Mutations in a nanobody against elongation factor 1-beta

The target is elongation factor 1-beta from Candidatus Marsarchaeota, possibly a single domain of it: MAKGKVVVVAKIYPKDINTDRNMILQLLSLKLNGIAEIKKVEEEPIAFGLVALKLHMVLPEDTEGGTDVIENAASSIELISNVEITHVYRL

The starting binder is a 116-residue nanobody: QLQLVESGGGLVQAGGSMRLSCAASGSISDYVMGWHRQAPGKQRELVAAILRGSTLYDDSVKGRFTISRDNTKNTVYLQMNSLKVEDTAVYYCARPDPENYNAAYWGQGTQVTVSS

Predicted complex (target, then binder):
Amino acid sequence: MAKGKVVVVAKIYPKDINTDRNMILQLLSLKLNGIAEIKKVEEEPIAFGLVALKLHMVLPEDTEGGTDVIENAASSIELISNVEITHVYRL
Amino acid sequence: QLQLVESGGGLVQAGGSMRLSCAASGSISDYVMGWHRQAPGKQRELVAAILRGSTLYDDSVKGRFTISRDNTKNTVYLQMNSLKVEDTAVYYCARPDPENYNAAYWGQGTQVTVSS
């Protein structure tokens, strides 16, 4: 039987308006490879030219640490000022 | 179709050093490049990454490993010093696929074995 999956939606805030969001996405894709599947990427304008990345990811519901794997991956990237888990739900 | 070929692995005693190379068949200058490793029975993990202005290292290798690149040769390097038995793994070079966030271009890997 296949194990259940969860969707995690995270908002990734770049360090500043000069931060290359493509580099953030490339780093996250390498960091999360084999851990979580990125299903959708959206850009969300915040203010004063700052744009956040909104990532919809799928991972097994029994992932050790739950959403911490996403937060830890993002926290290791100095280009990111903050990560916010906005939604978590079962598929 | 980008090809990545790792070389430089082998057997080394604990405390020793080794330098891995990753030759790319195309330009790498505009991409993050990474070294991953996979120990027996473990998941593949990112060890080091290099991007335009900086480097990123896993805590387990910080201070011992150095990633570098030569864009004119389309080559990425991993200098590994003060090697430990727990560094034993197959090491893979990777470049992200900007067209698919869940894929990367991977080499076939090079075995590094650290003996006590």
């Amino acid at each position: 039987m296949a194990k259940g999956k969860v969707v995690v939606v995270a908002k990734i805030y770049p360090k500043d308006i000069n931060t290359d969001r493509n580099m953030i996405l490339q780093l996250l894709s390498l960091k999360l490879n084999g851990i979580a599947e990125i299903k959708k990427v959206e850009e969300e304008p915040i203010a004063f030219g700052l744009v956040a990345l909104k990532l919809h990811m799928v991972l097994p519901e029994d992932t050790e640490g739950g959403t911490d794997v996403i937060e830890n991956a993002a926290s290791s990237i100095e280009l990111i000022s903050n990560v916010e888990i906005t939604h978590v739900y079962r598929l | 179709q980008l090809q990545l070929v790792e070389s430089g692995g082998g057997l080394v005693q604990a405390g020793g050093s080794m330098r891995l190379s990753c030759a790319a068949s195309g330009s790498i200058s505009d991409y993050v490049m990474g070294w991953h490793r996979q120990a027996p029975g473990k998941q593949r993990e990112l060890v080091a990454a290099i991007l335009r202005g900086s480097t990123l290292y896993d805590d387990s290798v910080k201070g011992r490993f150095t990633i570098s690149r030569d864009n004119t040769k389309n080559t990425v390097y991993l200098q590994m010093n003060s090697l430990k038995v727990e560094d034993t793994a197959v090491y893979y070079c990777a470049r992200p696929d900007p067209e698919n966030y869940n894929a990367a271009y991977w080499g076939q890997g090079t075995q590094v074995t650290v003996s006590s």

The site centers on a target helix bearing M23, L25, Q26, L27, L30 and K31. The binder meets it with its three CDR loops and framework residues H36 and L46. CDR2 also reaches target S76 to E78, while CDR3 reaches a target strand containing E37, I38 and V41. Numbering is sequential along each chain and follows no antibody scheme. All structures and binding effects here are computed, and none has been measured.

The first variant carries L51M and P96Q. In the starting binder, L51 of CDR2 rests on target M23, and P96 of CDR3 on target Q26 and L30. What the pair produces is much weaker predicted binding. The complex cannot be modelled reliably, so the new contacts are unknown. Replacing a compact, rigid proline with a longer polar side chain may disturb the fit against the helix, though the methionine could also contribute.

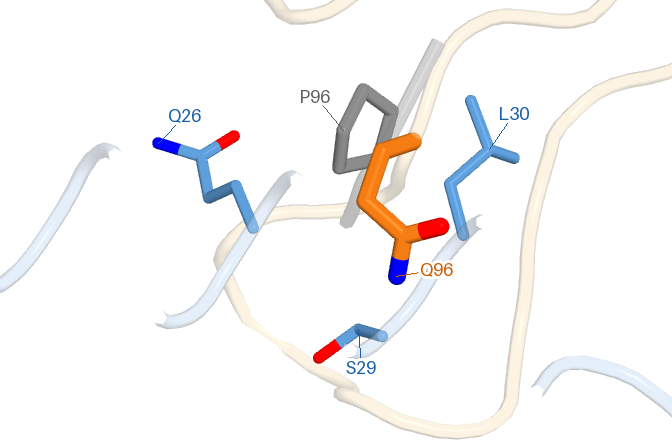
P96Q beside target Q26, S29 and L30, with the old side chain gray, the new one orange and target residues blue. Only one of the repeated predictions is pictured each time, with dashes for its possible hydrogen bonds; the text follows the consensus of the predictions, so the two can differ.

Y101N and N102G change neighbors in CDR3. Y101 lies against target L25, I38 and V41, while N102 touches target E37 and hydrogen-bonds with N33 and the I38 backbone. Predicted affinity turns out far lower. No dependable binding geometry emerges, plausibly because the loop gives up both its cover for a hydrophobic patch and a polar link to the strand.

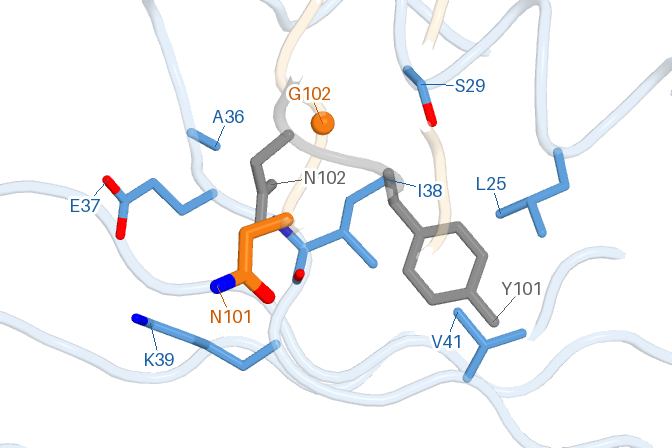
Y101N and N102G with target L25, E37, I38 and V41.

The next variant combines V32A and M33V in CDR1 with S54A in CDR2. V32 contacts target Q26, L27 and L30, M33 grazes target L30, and S54 hydrogen-bonds to target E78. It is predicted to perform better than the starting binder and becomes the best design so far. A32 keeps a backbone hydrogen bond to target Q26, V33 remains peripheral, and A54 meets target L79. Binder D30 and L51 gain contacts with target Q26, and binder R52 forms a salt bridge with target D20. Smaller side chains may let the loops settle differently, but no single mutation can take the credit.

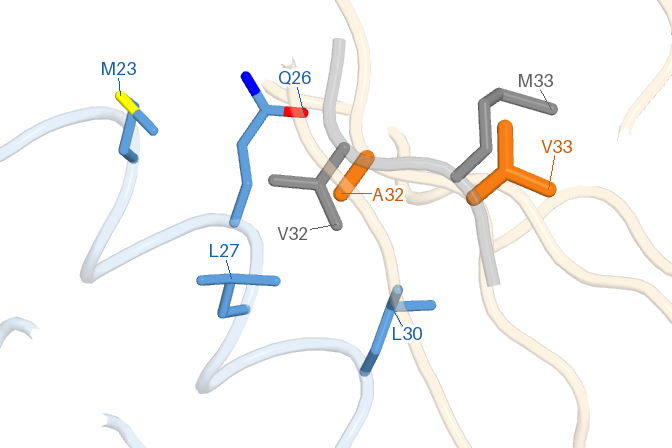
V32A and M33V with target M23, Q26, L27 and L30.

A54Y, R95F and P96Y introduce aromatic rings. A54 touches target L79, while in CDR3 R95 skims target L30 and P96 sits on Q26 and L30. Placed in the best design so far, they shift predicted binding very unfavorably. Y54 reaches target M23, L27, E78 and L79, Y96 meets target L30 and N33, and F95 finds no steady partner. However, binder H36 loses its hold on target L30, and binder D30 its bond to Q26. The added bulk probably displaces the binder from the helix.

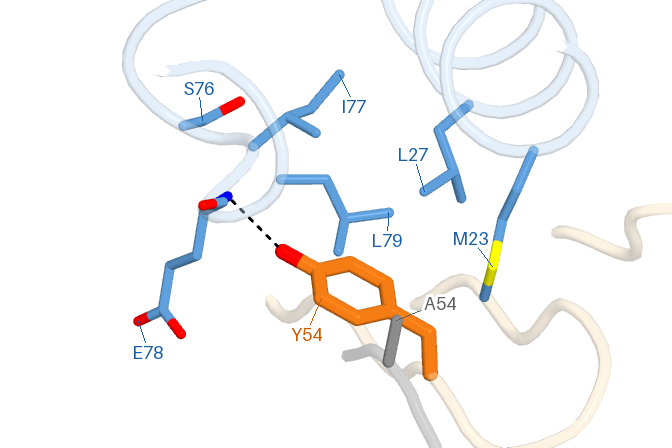
A54Y with target M23, L27, E78 and L79.

A49Y and L56T both fall in CDR2, where A49 lightly touches target L27 and L30, and L56 leans on target S76 and I77. The pair is predicted to be highly detrimental to binding. With no reliable model of the complex, one can only infer that tyrosine crowds the helix or that threonine supplies too little nonpolar surface.

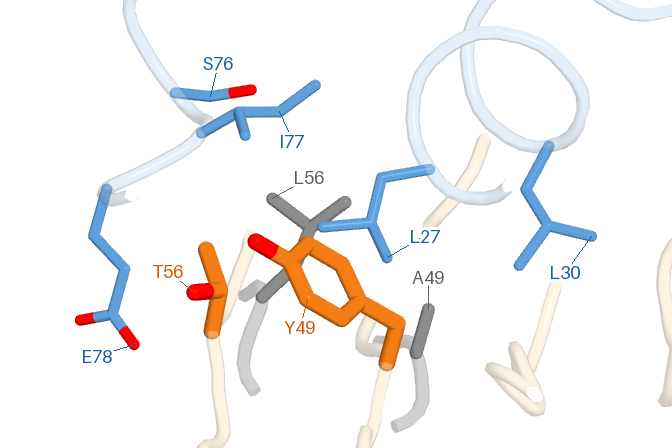
L56T and A49Y with target L27, L30, S76 and I77.

V33P alters a CDR1 residue at the fringe of target L30, and Y101T removes the ring covering target L25, I38 and V41. Together they produce much weaker computed binding. The binder's placement becomes uncertain. Proline may distort the backbone, and threonine may cover the hydrophobic patch poorly.

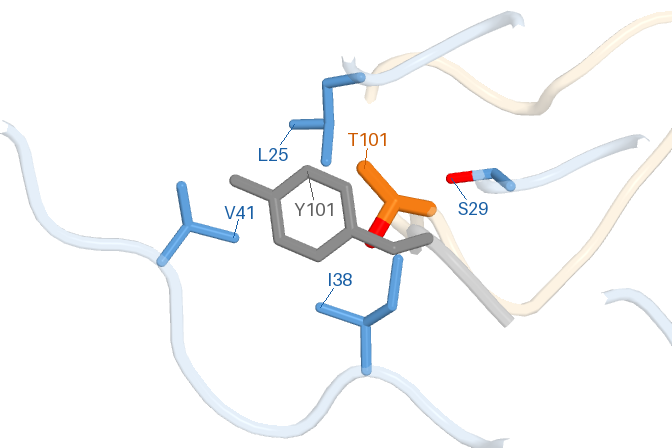
Y101T with target L25, S29, I38 and V41.

R95M and N102V replace one CDR3 residue that brushes target L30 and another that bonds with target N33 and I38. Modelled affinity turns out lower. M95 stays marginal, and V102 touches target I38 but makes neither hydrogen bond. A salt bridge from binder D58 to target K31 also disappears, along with some CDR2 packing. Valine's lack of a polar side chain is a plausible cause.

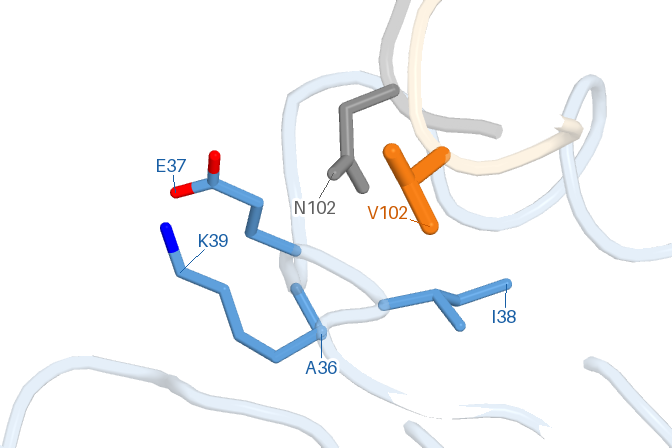
N102V with target A36, E37, I38 and K39.

L56I reshapes the side chain on target S76 and I77, while A94D adds a charge at the base of CDR3, just within reach of target L30. This variant is predicted to perform far worse than the best design so far. I56 contacts target K31 and I77, and D94 only grazes target L30 and N33. Binder H36 loses its packing against target L30, and the bonds from binder D58 to K31 and binder N102 to N33 break. An acid beside a leucine may be costly to shield from water, although the isoleucine could share the blame.

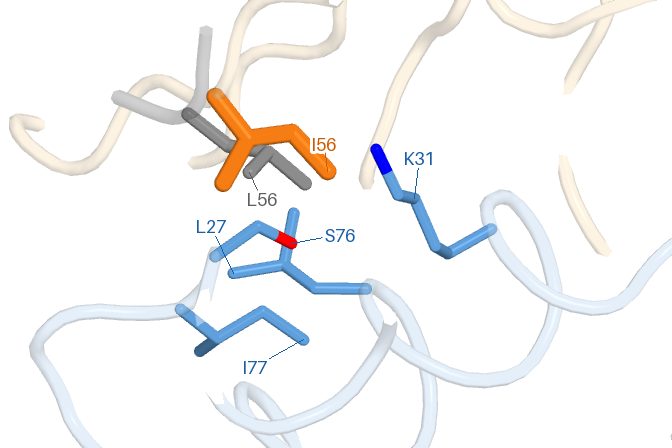
L56I with target L27, K31, S76 and I77.

R52G and N102G remove side chains on opposite sides of the site. R52 of CDR2 pairs with target D20 and lies on M23, and N102 holds the target strand at I38. In the best design so far, they shift computed binding sharply for the worse. No trustworthy complex results, perhaps because the glycines both remove contacts and loosen the loops.

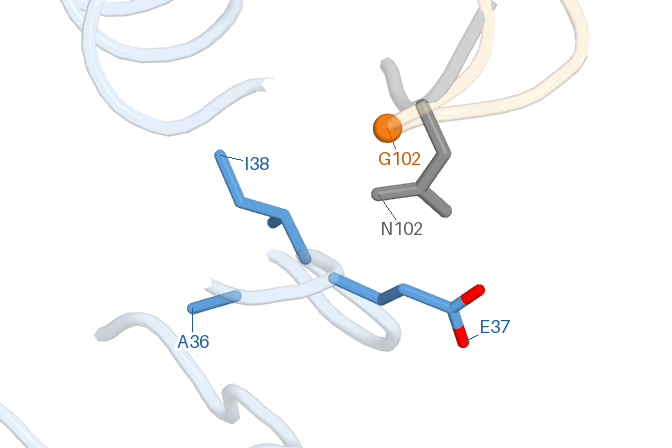
N102G with target A36, E37 and I38.

L51V shortens a side chain resting on target M23 and Q26, and A94Y enlarges one that scarcely reaches target L30. The combination is expected to be very detrimental to binding. V51 touches target M23 and L27, and Y94 contacts target L30 and hydrogen-bonds to N33. Binder H36 and L46 both lose target L30, suggesting that the ring intrudes on the framework's contact.

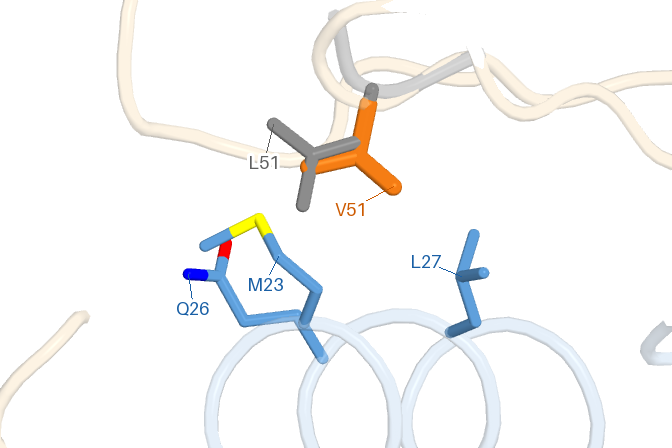
L51V with target M23, Q26 and L27.

L56V and D58P alter CDR2, where L56 touches target S76 and I77, and D58 pairs with target K31. What they produce is far weaker predicted binding. V56 keeps those neighbors and adds target L27, whereas P58 hardly reaches K31. The lost charge pair, or proline's constraint on the backbone, seems the likelier cause.

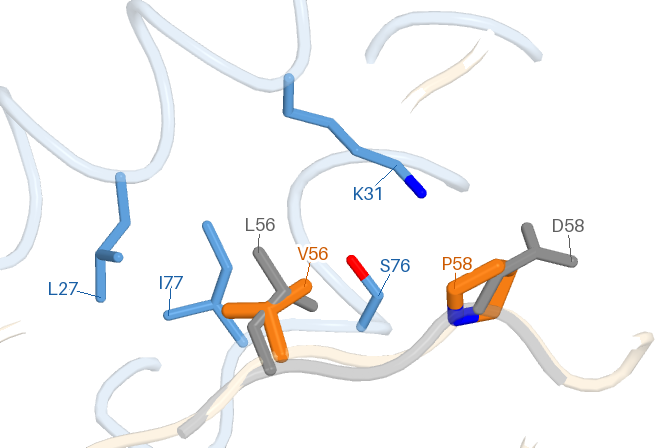
L56V and D58P with target L27, K31, S76 and I77.

D30G changes a CDR1 residue whose backbone bonds to target Q26, and E99D a CDR3 residue with no lasting target contact. Predicted affinity turns out essentially unchanged, and the mutations are not kept. G30 makes the same bond, which needs no side chain, and D99 remains unengaged, probably explaining the tolerance.

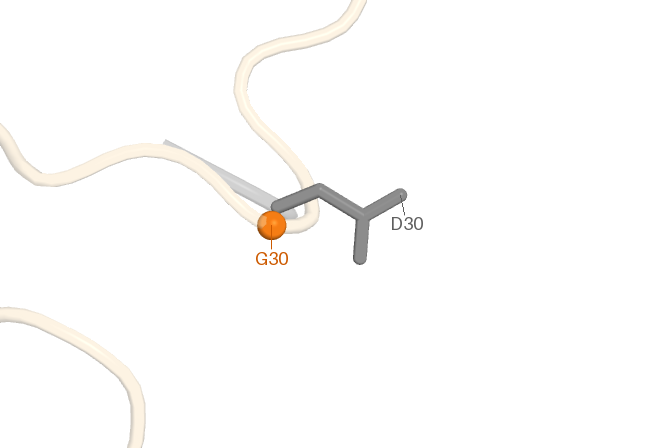
D30G, with no target residue near enough to draw.

Y31R and Y101T replace two tyrosines, one in CDR1 skimming target Q26 and the other covering target L25, I38 and V41. The variant is computed to perform much worse than the best design so far. R31 stays peripheral, while T101 retains only target L25. Poorer coverage of the hydrophobic patch is a likely reason, though the new arginine may matter too.

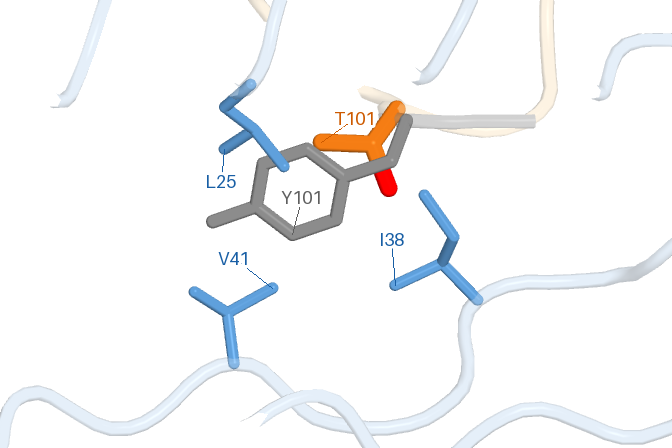
Y101T with target L25, I38 and V41.

N102V is next paired with A103N in CDR3. N102 bonds with target N33 and I38, and A103 lightly touches target N33. Added to the best design so far, the pair shifts predicted binding unfavorably. V102 lies against target E37 and K39 without hydrogen bonds, N103 has no stable contact, and CDR2 loses contacts with target M23, K31 and I77. The resemblance to the earlier N102V variant suggests that asparagine helps position the whole binder.

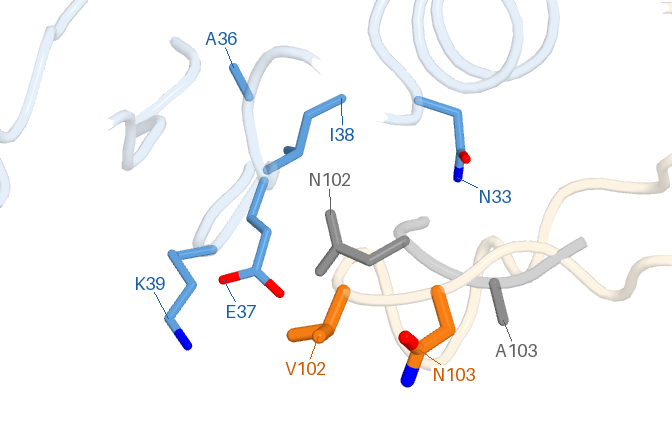
N102V and A103N with target N33, E37, I38 and K39.

A54I enlarges the residue on target L79, and Y101V shrinks the one on target L25, I38 and V41. The pair is predicted to be beneficial for binding, and both are carried forward. I54 stays on target L79, V101 contacts target L25 and I38, and binder L51 gains target L27, although binder R52 loses its salt bridge. Isoleucine may offer more nonpolar surface without tyrosine's bulk. Valine, similar in size to threonine but lacking its hydroxyl, may suit the hydrophobic patch well enough. Their separate effects are unknown.

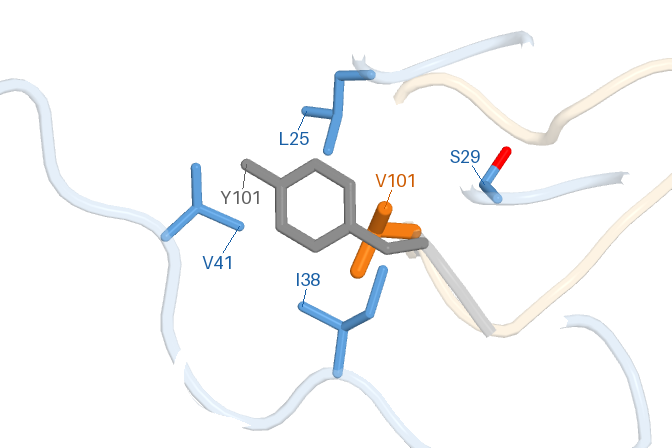
Y101V with target L25, S29, I38 and V41.

P96A trims the proline on target Q26 and L30, and V101Y restores tyrosine where valine touches target L25 and I38. What this produces is tighter predicted binding, and both mutations are kept. A96 retains proline's partners, and Y101 contacts target L25, S29 and V41. Binder R52 regains target D20, binder I54 reaches M23, and binder P98 meets Q26, while binder N102 loses its bond to N33. Alanine may let CDR3 adjust without crowding the helix, but the returning ring could also account for the gain.

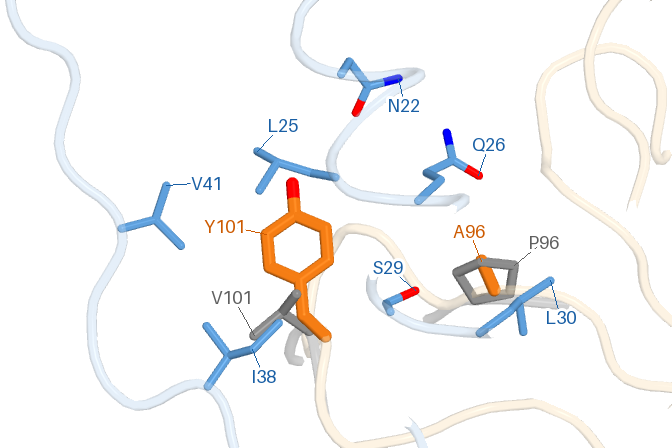
V101Y and P96A with target L25, Q26, S29, L30 and V41.

The best design overall carries V32A, M33V, S54I and P96A, and is predicted to bind far better than the starting nanobody: QLQLVESGGGLVQAGGSMRLSCAASGSISDYAVGWHRQAPGKQRELVAAILRGITLYDDSVKGRFTISRDNTKNTVYLQMNSLKVEDTAVYYCARADPENYNAAYWGQGTQVTVSS

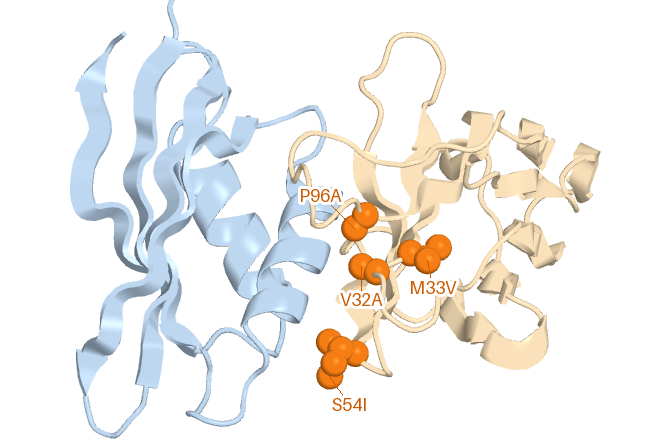
The final complex, with the target pale blue, the binder pale orange and side chains that differ from the start as orange spheres.

The predictions favor a binder that fits closely around target Q26 and L30. Small side chains suit binder positions 32 and 96, with the CDR1 backbone bonding to target Q26 and framework H36 and L46 holding target L30. In CDR2, they favor aliphatic L51, I54 and L56 over target M23, L27, I77 and L79, with R52 available to pair with target D20. Binder D58 also seems worth keeping, although its salt bridge is not among the final contacts. In CDR3, they favor tyrosine or valine at 101 for the patch around target L25, and asparagine at 102 for the target I38 backbone.

The predictions disfavor variants with bulky residues at binder 49, 94 or 96, an acid at 94, small polar residues at 101, glycine at 52 or 102, valine at 102, or proline at 33 or 58. Each of these appears only alongside other mutations, so the individual cautions are inferences. New contacts seem to offer little when they come at the expense of the framework's hold on the helix.